# Designing a minibinder for DNA polymerase III subunit chi

The surface this binder covers on DNA polymerase III subunit chi, from Parachlamydiaceae, spans neighboring helices and a long loop, mixing aromatic side chains with charged ones. All structures and binding effects here come from computation, not laboratory measurement.

Target sequence: MILNFSTQINAMKSKVYFFNVKDNQAKIHLICSKAKESFEQEKRLQILVPTIEAGQYIDSLLWRYPEDSFLTHTLTTNLSPEWIVITTEETVNLNLAARLLNLCPHPIKYFSLFAEIYELYDESHPQKLENSKLRFKNYQDWGLALSLLK

Starting binder, 94 residues: MDLYEEFFEEFRERGEKKEDRDERRLRKYAEKLLEKLKDNPEARAAILAIMDSDLPPYDKAKALKRVYLKYGDGDFKKLSDSEARSIIFGDEDD

Predicted starting complex, target first:
Amino acid sequence: MILNFSTQINAMKSKVYFFNVKDNQAKIHLICSKAKESFEQEKRLQILVPTIEAGQYIDSLLWRYPEDSFLTHTLTTNLSPEWIVITTEETVNLNLAARLLNLCPHPIKYFSLFAEIYELYDESHPQKLENSKLRFKNYQDWGLALSLLK
Amino acid sequence: MDLYEEFFEEFRERGEKKEDRDERRLRKYAEKLLEKLKDNPEARAAILAIMDSDLPPYDKAKALKRVYLKYGDGDFKKLSDSEARSIIFGDEDD
Repeated sequence: MILNFSTQINAMKSKVYFFNVKDNQAKIHLICSKAKESFEQEKRLQILVPTIEAGQYIDSLLWRYPEDSFLTHTLTTNLSPEWIVITTEETVNLNLAARLLNLCPHPIKYFSLFAEIYELYDESHPQKLENSKLRFKNYQDWGLALSLLK
Repeated sequence: MDLYEEFFEEFRERGEKKEDRDERRLRKYAEKLLEKLKDNPEARAAILAIMDSDLPPYDKAKALKRVYLKYGDGDFKKLSDSEARSIIFGDEDD
């Protein structure tokens, strides 16, 4: 009976949510939708991108979409008080975010910095699907609570 | 009585009306847009006029997005699958 406390605590810390996406329009819609959802729920969000160019695109995207929104955001690698931070920095929670949206091909080793991790289960290309399966498996092996959502 | 008033004041602060929260958040969005476009007097004037108007918050937001489209980071278009793979997701297969 003594051994189960540690396992229960770990299972309740960080949750990983995979969202199935089949093309780039679905990916863009998901990014905008989750940013708006988090903003309206008063949950700070960090969006991790693989390159500065990807970050610049997401920065521009959130000035324009969703159309019925006013999402304040910033592209930075420094600490920020902003509700939405877009960054290439993987090792720090820059804005006290409750949620991380991972747009990188690799899993988030620093998952414990965030209560919720949003992942793309990307079926748009065979390589992306394989990377998604590997990320999913890594989180399983790390013992995190996982959900796969449509 | 004072206890009930304190409770209702505290409860009311936690239950900020969506409209008041939306107005506060819209103002911050507009402030950040003003800073982003600070070197463009026409853009700044348009933003201030929108914020001074009687439009509902979401109509102000739509108008502010048109200001960004006109004066901001050029024409924004949705990416093709190939462009998105290259730019957003770092795919270099091709």

Each mutant is built on the best design so far and compared with it, and its edits are dropped unless it takes over that role. Edited residues always belong to the binder, and the residues they touch to the target.

## The binder's aromatic side chains

Q: What happens with phenylalanine in place of Tyr68 and serine in place of Asp81? Tyr68 hydrogen-bonds to Ser60 and packs against Trp63 and Arg64; Asp81 has no steady contact.

A: Computed binding goes down, and the binder shifts. Phe68 keeps the packing but lacks the hydroxyl to bond with Ser60, a plausible cost.

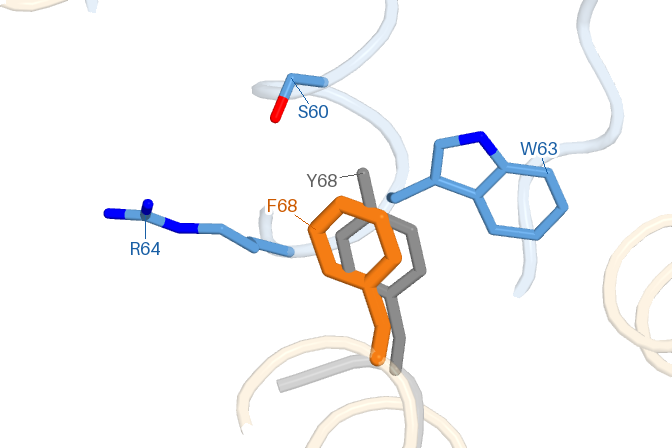
Phenylalanine in place of Tyr68 beside target Ser60, Trp63 and Arg64, with the old side chain gray, the new one orange and target residues blue. Throughout, dashed lines are the polar contacts of just the one model drawn; the text follows the consensus of the predictions, so the two can differ.

Q: What about isoleucine in place of both Leu3 and Phe76? Leu3 makes no lasting contact, while Phe76 rests on Tyr57 and Arg64.

A: Predicted affinity holds level. Ile76 only grazes Ser60, so the ring seems dispensable at this stage.

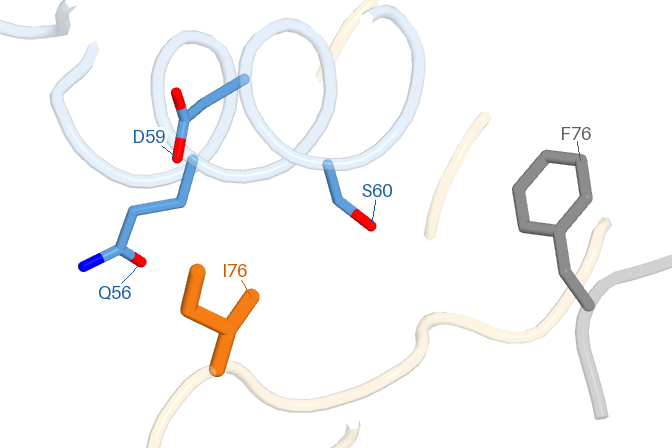
Isoleucine in place of Phe76, overlaid near target Gln56, Asp59 and Ser60.

Q: How does arginine in place of Glu10 fare with methionine in place of Tyr58? Glu10 is off the interface; Tyr58 lies against Asp68 and Phe70.

A: The mutant ranks about the same. Met58 keeps only Asp68, perhaps tolerable because other binder residues still cover Phe70.

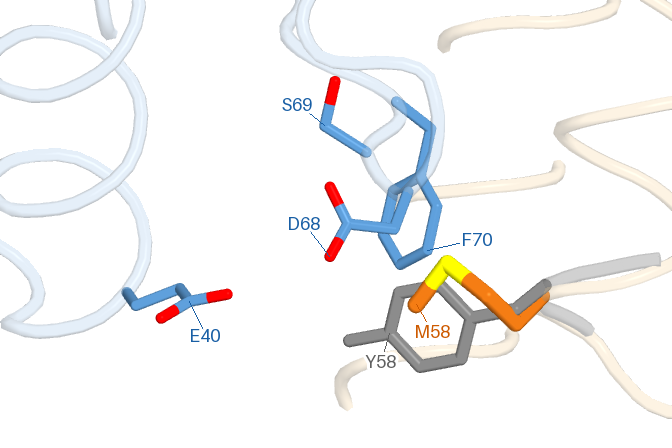
Methionine in place of Tyr58 near target Asp68, Ser69 and Phe70.

## Beside target Tyr57 and Arg64

Q: What comes of tyrosine in place of Phe7 and phenylalanine in place of Arg85? Phe7 has no steady partner, and Arg85 brushes Asn24.

A: Predicted affinity rises, making this the best design so far. The binder shifts and Phe85 packs against Tyr57, while Tyr7 stays off the interface. Pairing aromatic rings may bury more nonpolar surface, though neither edit is tested alone.

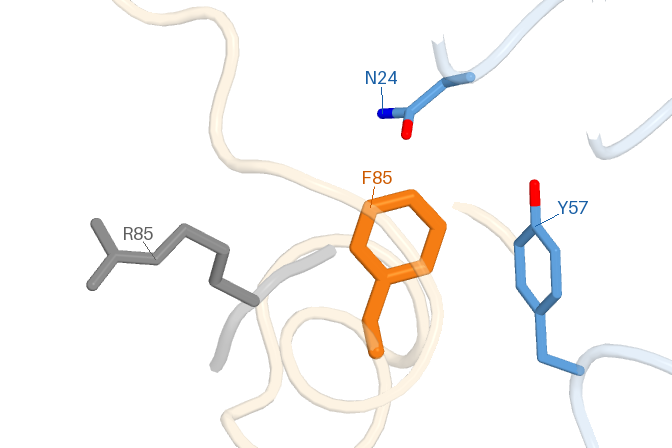
Phenylalanine in place of Arg85, overlaid with target Asn24 and Tyr57.

Q: What follows from histidine in place of Lys65 and tyrosine in place of Asp73? Lys65, in helix 4, hydrogen-bonds to the backbone of Trp63 and Ser69 and touches Glu67; Asp73 grazes Arg64.

A: Computed binding drops sharply, and no reliable bound structure emerges. Histidine may be a poor substitute for lysine's long, charged reach toward backbone oxygens, but Tyr73 could contribute.

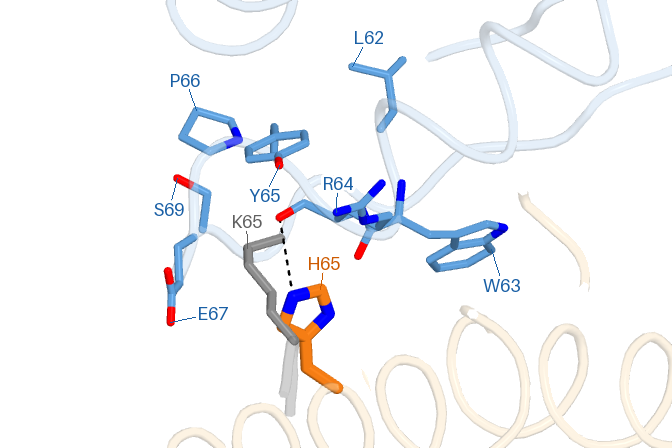
Histidine in place of Lys65 beside target Trp63, Glu67 and Ser69.

Q: And isoleucine in place of Leu69, with methionine in place of Glu92? Leu69 leans on Arg64; Glu92 just reaches Asn24.

A: The ranking is essentially unchanged. Ile69 offers Arg64 similar nonpolar packing, and Met92 merely skims His125.

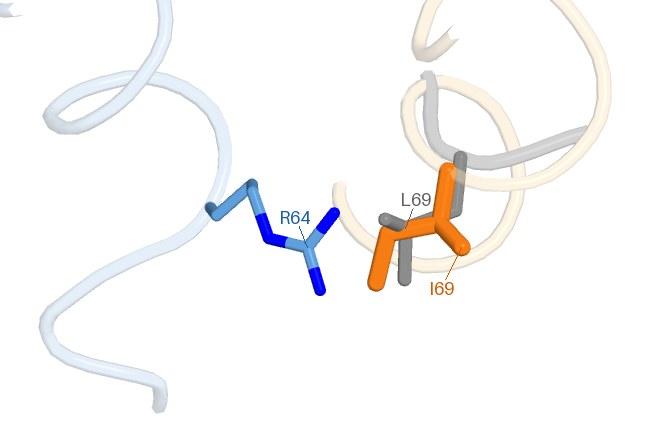
Isoleucine in place of Leu69 beside target Arg64.

## Around target Trp63 and Phe70

Q: What about alanine in place of Lys28, valine in place of Tyr29 and asparagine in place of Lys62? In helix 2, Lys28 touches Thr72 and forms a salt bridge with Glu82, while Tyr29 bonds to Trp63's backbone and packs against Trp63, Phe70, Leu71 and Thr72. Lys62 touches Glu67.

A: The combination is computed to be strongly unfavorable. Ala28 and Asn62 lose their partners, and Val29 keeps only Phe70 and Thr72. These shorter side chains probably cannot span the gap.

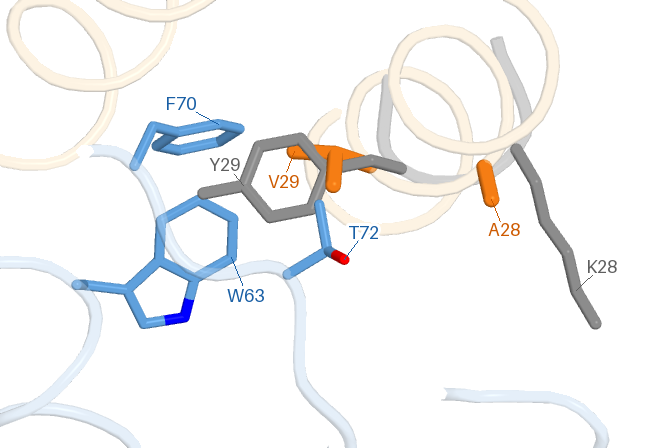
Valine in place of Tyr29 and alanine in place of Lys28, overlaid near target Trp63, Phe70 and Thr72.

Q: How do leucine in place of Lys28 and arginine in place of Lys65 fare? These lysines bind Glu82 and the backbone of Trp63 and Ser69, respectively.

A: Predicted affinity falls steeply. Leu28 cannot form the salt bridge, and Arg65 bonds to Arg64's backbone instead. Geometry may matter at position 65 as well as charge.

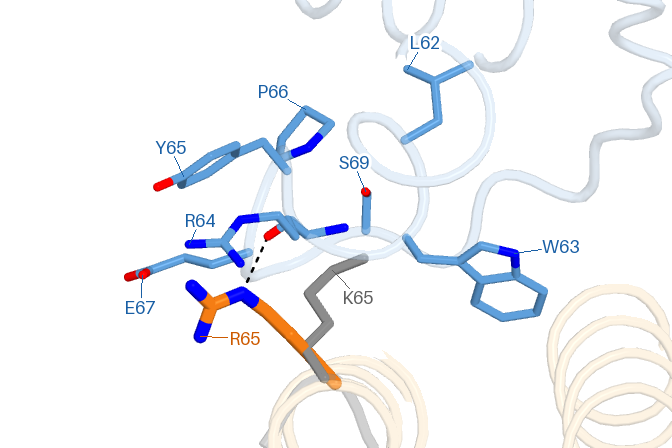
Arginine in place of Lys65 near target Trp63, Arg64, Glu67 and Ser69.

Q: What happens with tryptophan in place of Arg25 and proline in place of Leu33? Arg25 bonds to Phe39's backbone and packs against Phe39, Phe70 and Trp83; Leu33 touches Trp63.

A: The mutant ranks far worse. In a shifted pose, Trp25 leaves Phe39 for a patch including Trp63 and Glu82. Pro33 loses contact, and proline may distort helix 2.

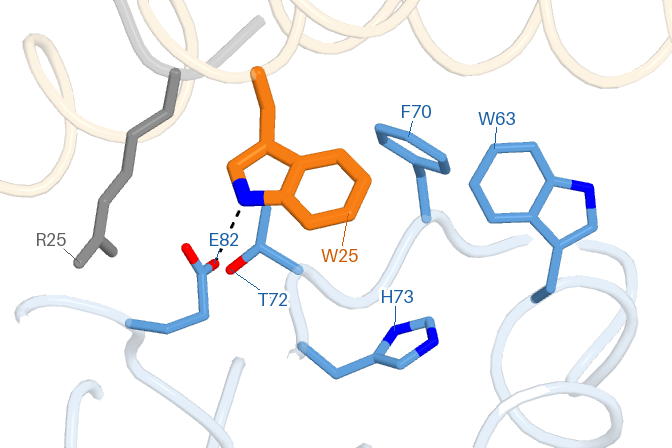
Tryptophan in place of Arg25, overlaid near target Trp63, Phe70, Thr72, His73 and Glu82.

Q: What about leucine in place of Lys32 and isoleucine in place of Tyr68? Lys32 pairs with Glu82 and touches Trp63 and Thr72; Tyr68 bonds to Ser60.

A: These edits are expected to hurt. The binder shifts, and both residues keep their packing but lose their polar bonds, suggesting that nonpolar contact alone falls short.

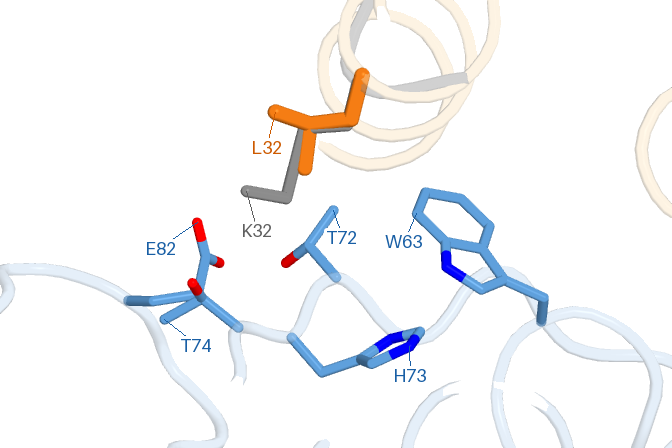
Leucine in place of Lys32 beside target Trp63, Thr72 and Glu82.

Q: And alanine in place of Lys36, with phenylalanine in place of Tyr68? Both old residues touch Trp63; Lys36 also pairs with Asp59, and Tyr68 with Ser60.

A: Computed binding goes down a long way. Ala36 has no steady partner and Phe68 keeps only Arg64, so lost polar bonds and a less covered Trp63 probably add up.

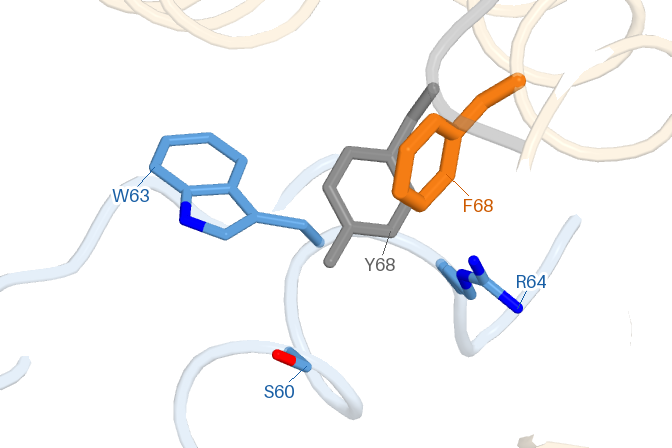
Phenylalanine in place of Tyr68 near target Ser60, Trp63 and Arg64.

## The binder's tail and helix 2

Q: What comes of arginine in place of both Glu10 and Lys78, plus valine in place of Gly90? Only Gly90 has a steady contact, a backbone hydrogen bond to Asn24.

A: The trio is computed to be favorable and becomes the best design so far. Val90 keeps that bond and adds packing against Ser124 and Lys128. Neither arginine holds a contact, making valine the likeliest contributor, though it is not isolated.

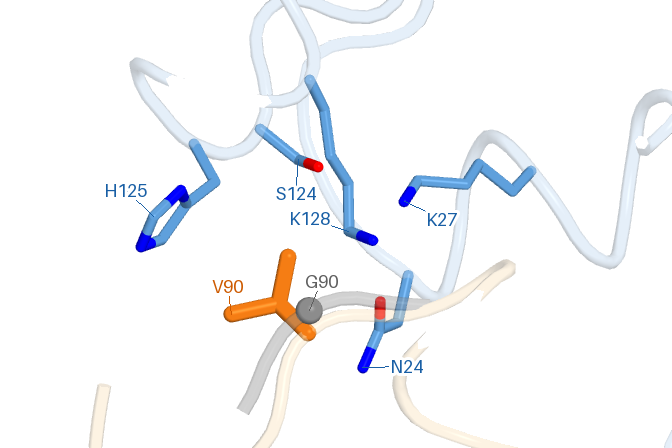
Valine in place of Gly90 among target Asn24, Ser124 and Lys128.

Q: What about aspartate in place of Lys28 and methionine in place of Lys32? Both lysines touch Thr72 and pair with Glu82.

A: Predicted affinity plunges. Neither replacement holds a contact, and binder Arg21 loses its salt bridges. Aspartate would be expected to repel Glu82.

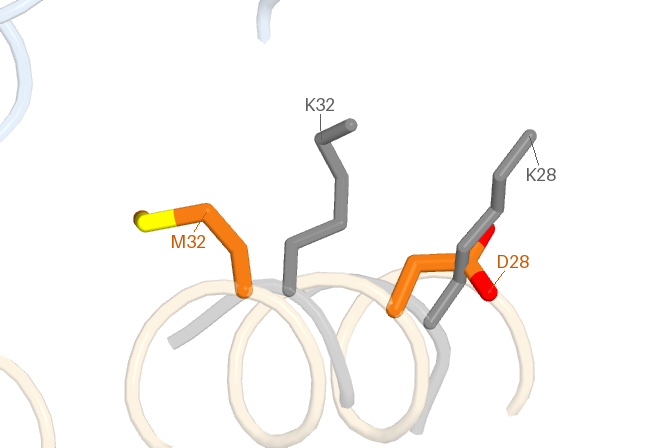
Aspartate in place of Lys28 and methionine in place of Lys32, overlaid, with no target residue close enough to draw.

Q: How does methionine in place of Tyr29 fare with glycine in place of Ala84? Tyr29 bonds to Trp63's backbone and packs against Trp63, Phe70 and Leu71; Ala84 touches Glu53 and Ala54.

A: The pair is expected to hurt badly. Met29 touches Phe70 and Thr72 but misses Trp63, and binder Lys65 loses its backbone bonds. Gly84 makes scant contact and may loosen helix 6.

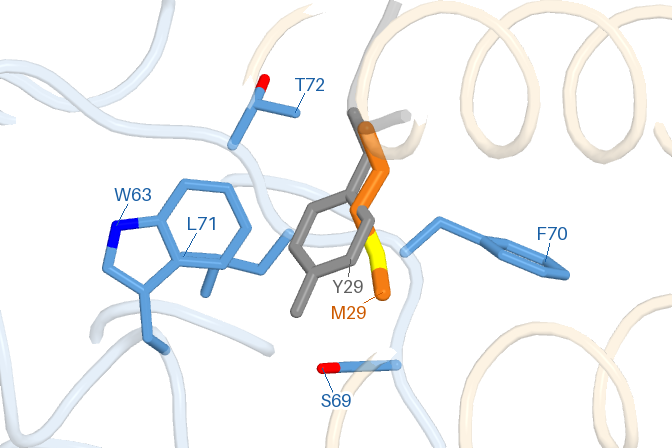
Methionine in place of Tyr29 near target Trp63, Phe70, Leu71 and Thr72.

Q: What if methionine in place of Tyr29 comes with isoleucine in place of Leu3 and threonine in place of Leu69? Tyr29 holds Trp63, Leu69 rests on Arg64, and Leu3 has no partner.

A: This mutant ranks worse. Met29 again misses Trp63, and the smaller, polar Thr69 hardly reaches Arg64; either loss could matter.

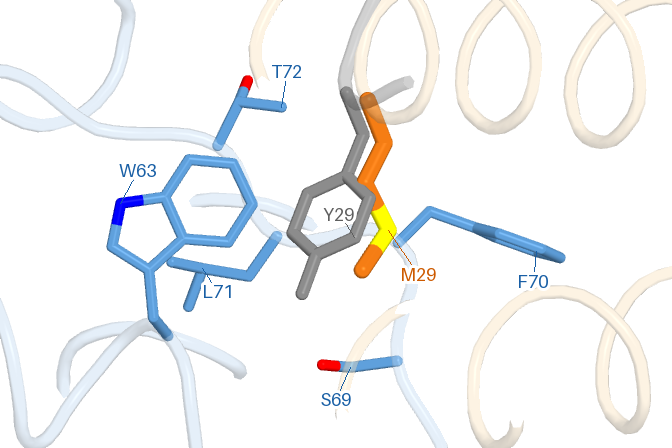
Methionine in place of Tyr29 beside target Trp63, Phe70 and Thr72.

## Along the target's helices

Q: What follows from serine in place of Lys36, aspartate in place of Lys65 and methionine in place of Ile87? Lys36 pairs with Asp59, Lys65 bonds to the loop's backbone, and Ile87 touches Pro50 and bonds through its backbone to Lys128.

A: Computed binding goes down drastically, leaving no dependable pose to inspect. Losing positive charge beside Asp59 and Glu67 is a plausible cause.

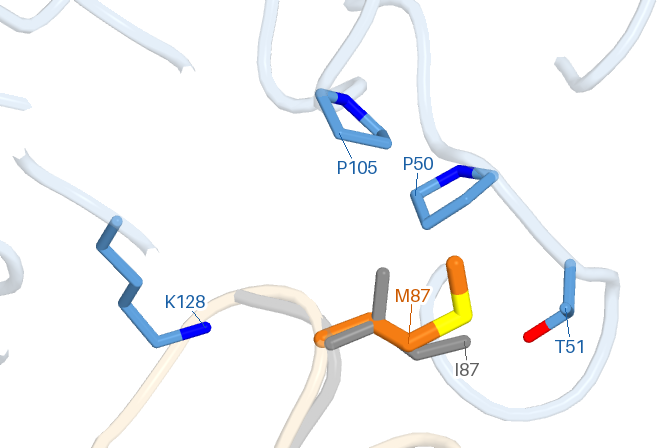
Methionine in place of Ile87 near target Pro50, Thr51, Pro105 and Lys128.

Q: And methionine in place of Tyr29 with isoleucine in place of Phe76? Tyr29 holds Trp63, while Phe76, in helix 5, now spans Tyr57, Ser60, Leu61 and Arg64.

A: Predicted affinity falls. Met29 misses Trp63, and Ile76 keeps only Tyr57. Isoleucine was tolerated earlier, so losing the tyrosine may explain much of this.

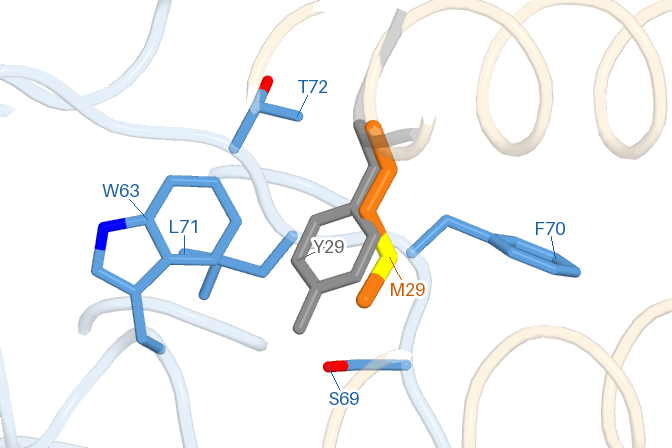
Methionine in place of Tyr29 by target Trp63, Ser69, Phe70 and Thr72.

Q: What about tryptophan in place of Phe76 and tyrosine in place of Ser82? Phe76 lies across Tyr57, Ser60, Leu61 and Arg64; Ser82 brushes Glu53.

A: The edits are computed to be unfavorable. Trp76 keeps only Tyr57, perhaps because its larger ring fits poorly, and Tyr82 finds no steady partner.

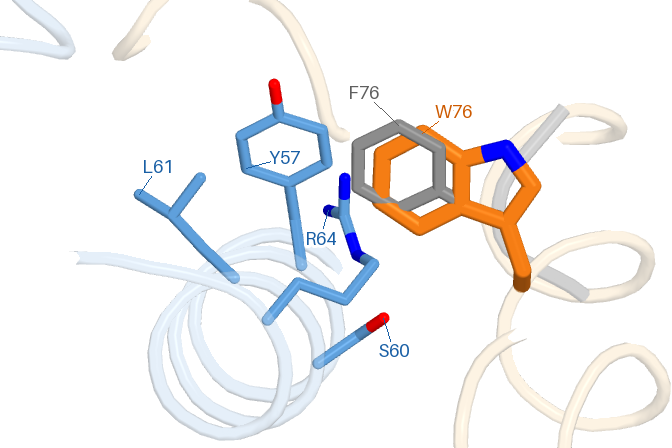
Tryptophan in place of Phe76 near target Tyr57, Ser60, Leu61 and Arg64.

## What this target wants

The overall best design carries Tyr7, Arg10, Arg78, Phe85 and Val90. It ranks better than the start, with a confidently predicted interface.

Final binder: MDLYEEYFERFRERGEKKEDRDERRLRKYAEKLLEKLKDNPEARAAILAIMDSDLPPYDKAKALKRVYLKYGDGDFKRLSDSEAFSIIFVDEDD

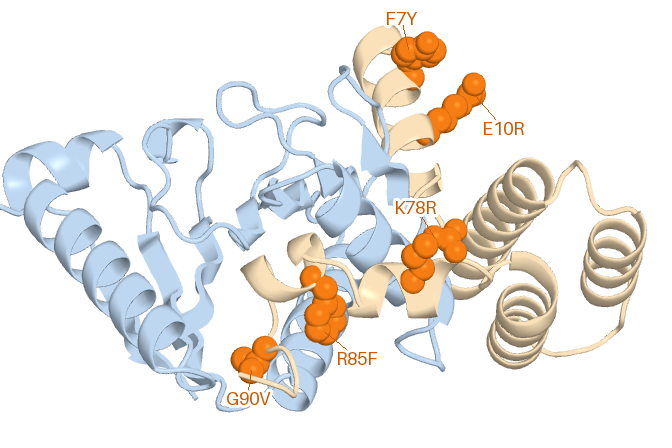
The final complex, with the target pale blue, the binder pale orange and side chains that differ from the start as orange spheres.

The predictions favor surrounding target Trp63 with side chains that both pack and make polar bonds. On the binder, that means Tyr29 and Lys65 for the target's backbone, Tyr68 for its Ser60, Lys28 and Lys32 for its Glu82, and Lys36 for its Asp59. Binder Arg25 extends the interface to target Phe39 and Phe70.

Farther along, they favor nonpolar packing: binder Phe76 and Phe85 against target Tyr57, and binder Val90 against target Ser124 and Lys128. Binder positions 58 and 69 appear to tolerate methionine and isoleucine, respectively.

Because every mutant combines edits, individual contributions remain inferences. Still, the predictions argue against removing the hydroxyl-bearing rings at binder positions 29 and 68, replacing the lysines at 28, 32, 36 or 65, or putting proline into helix 2.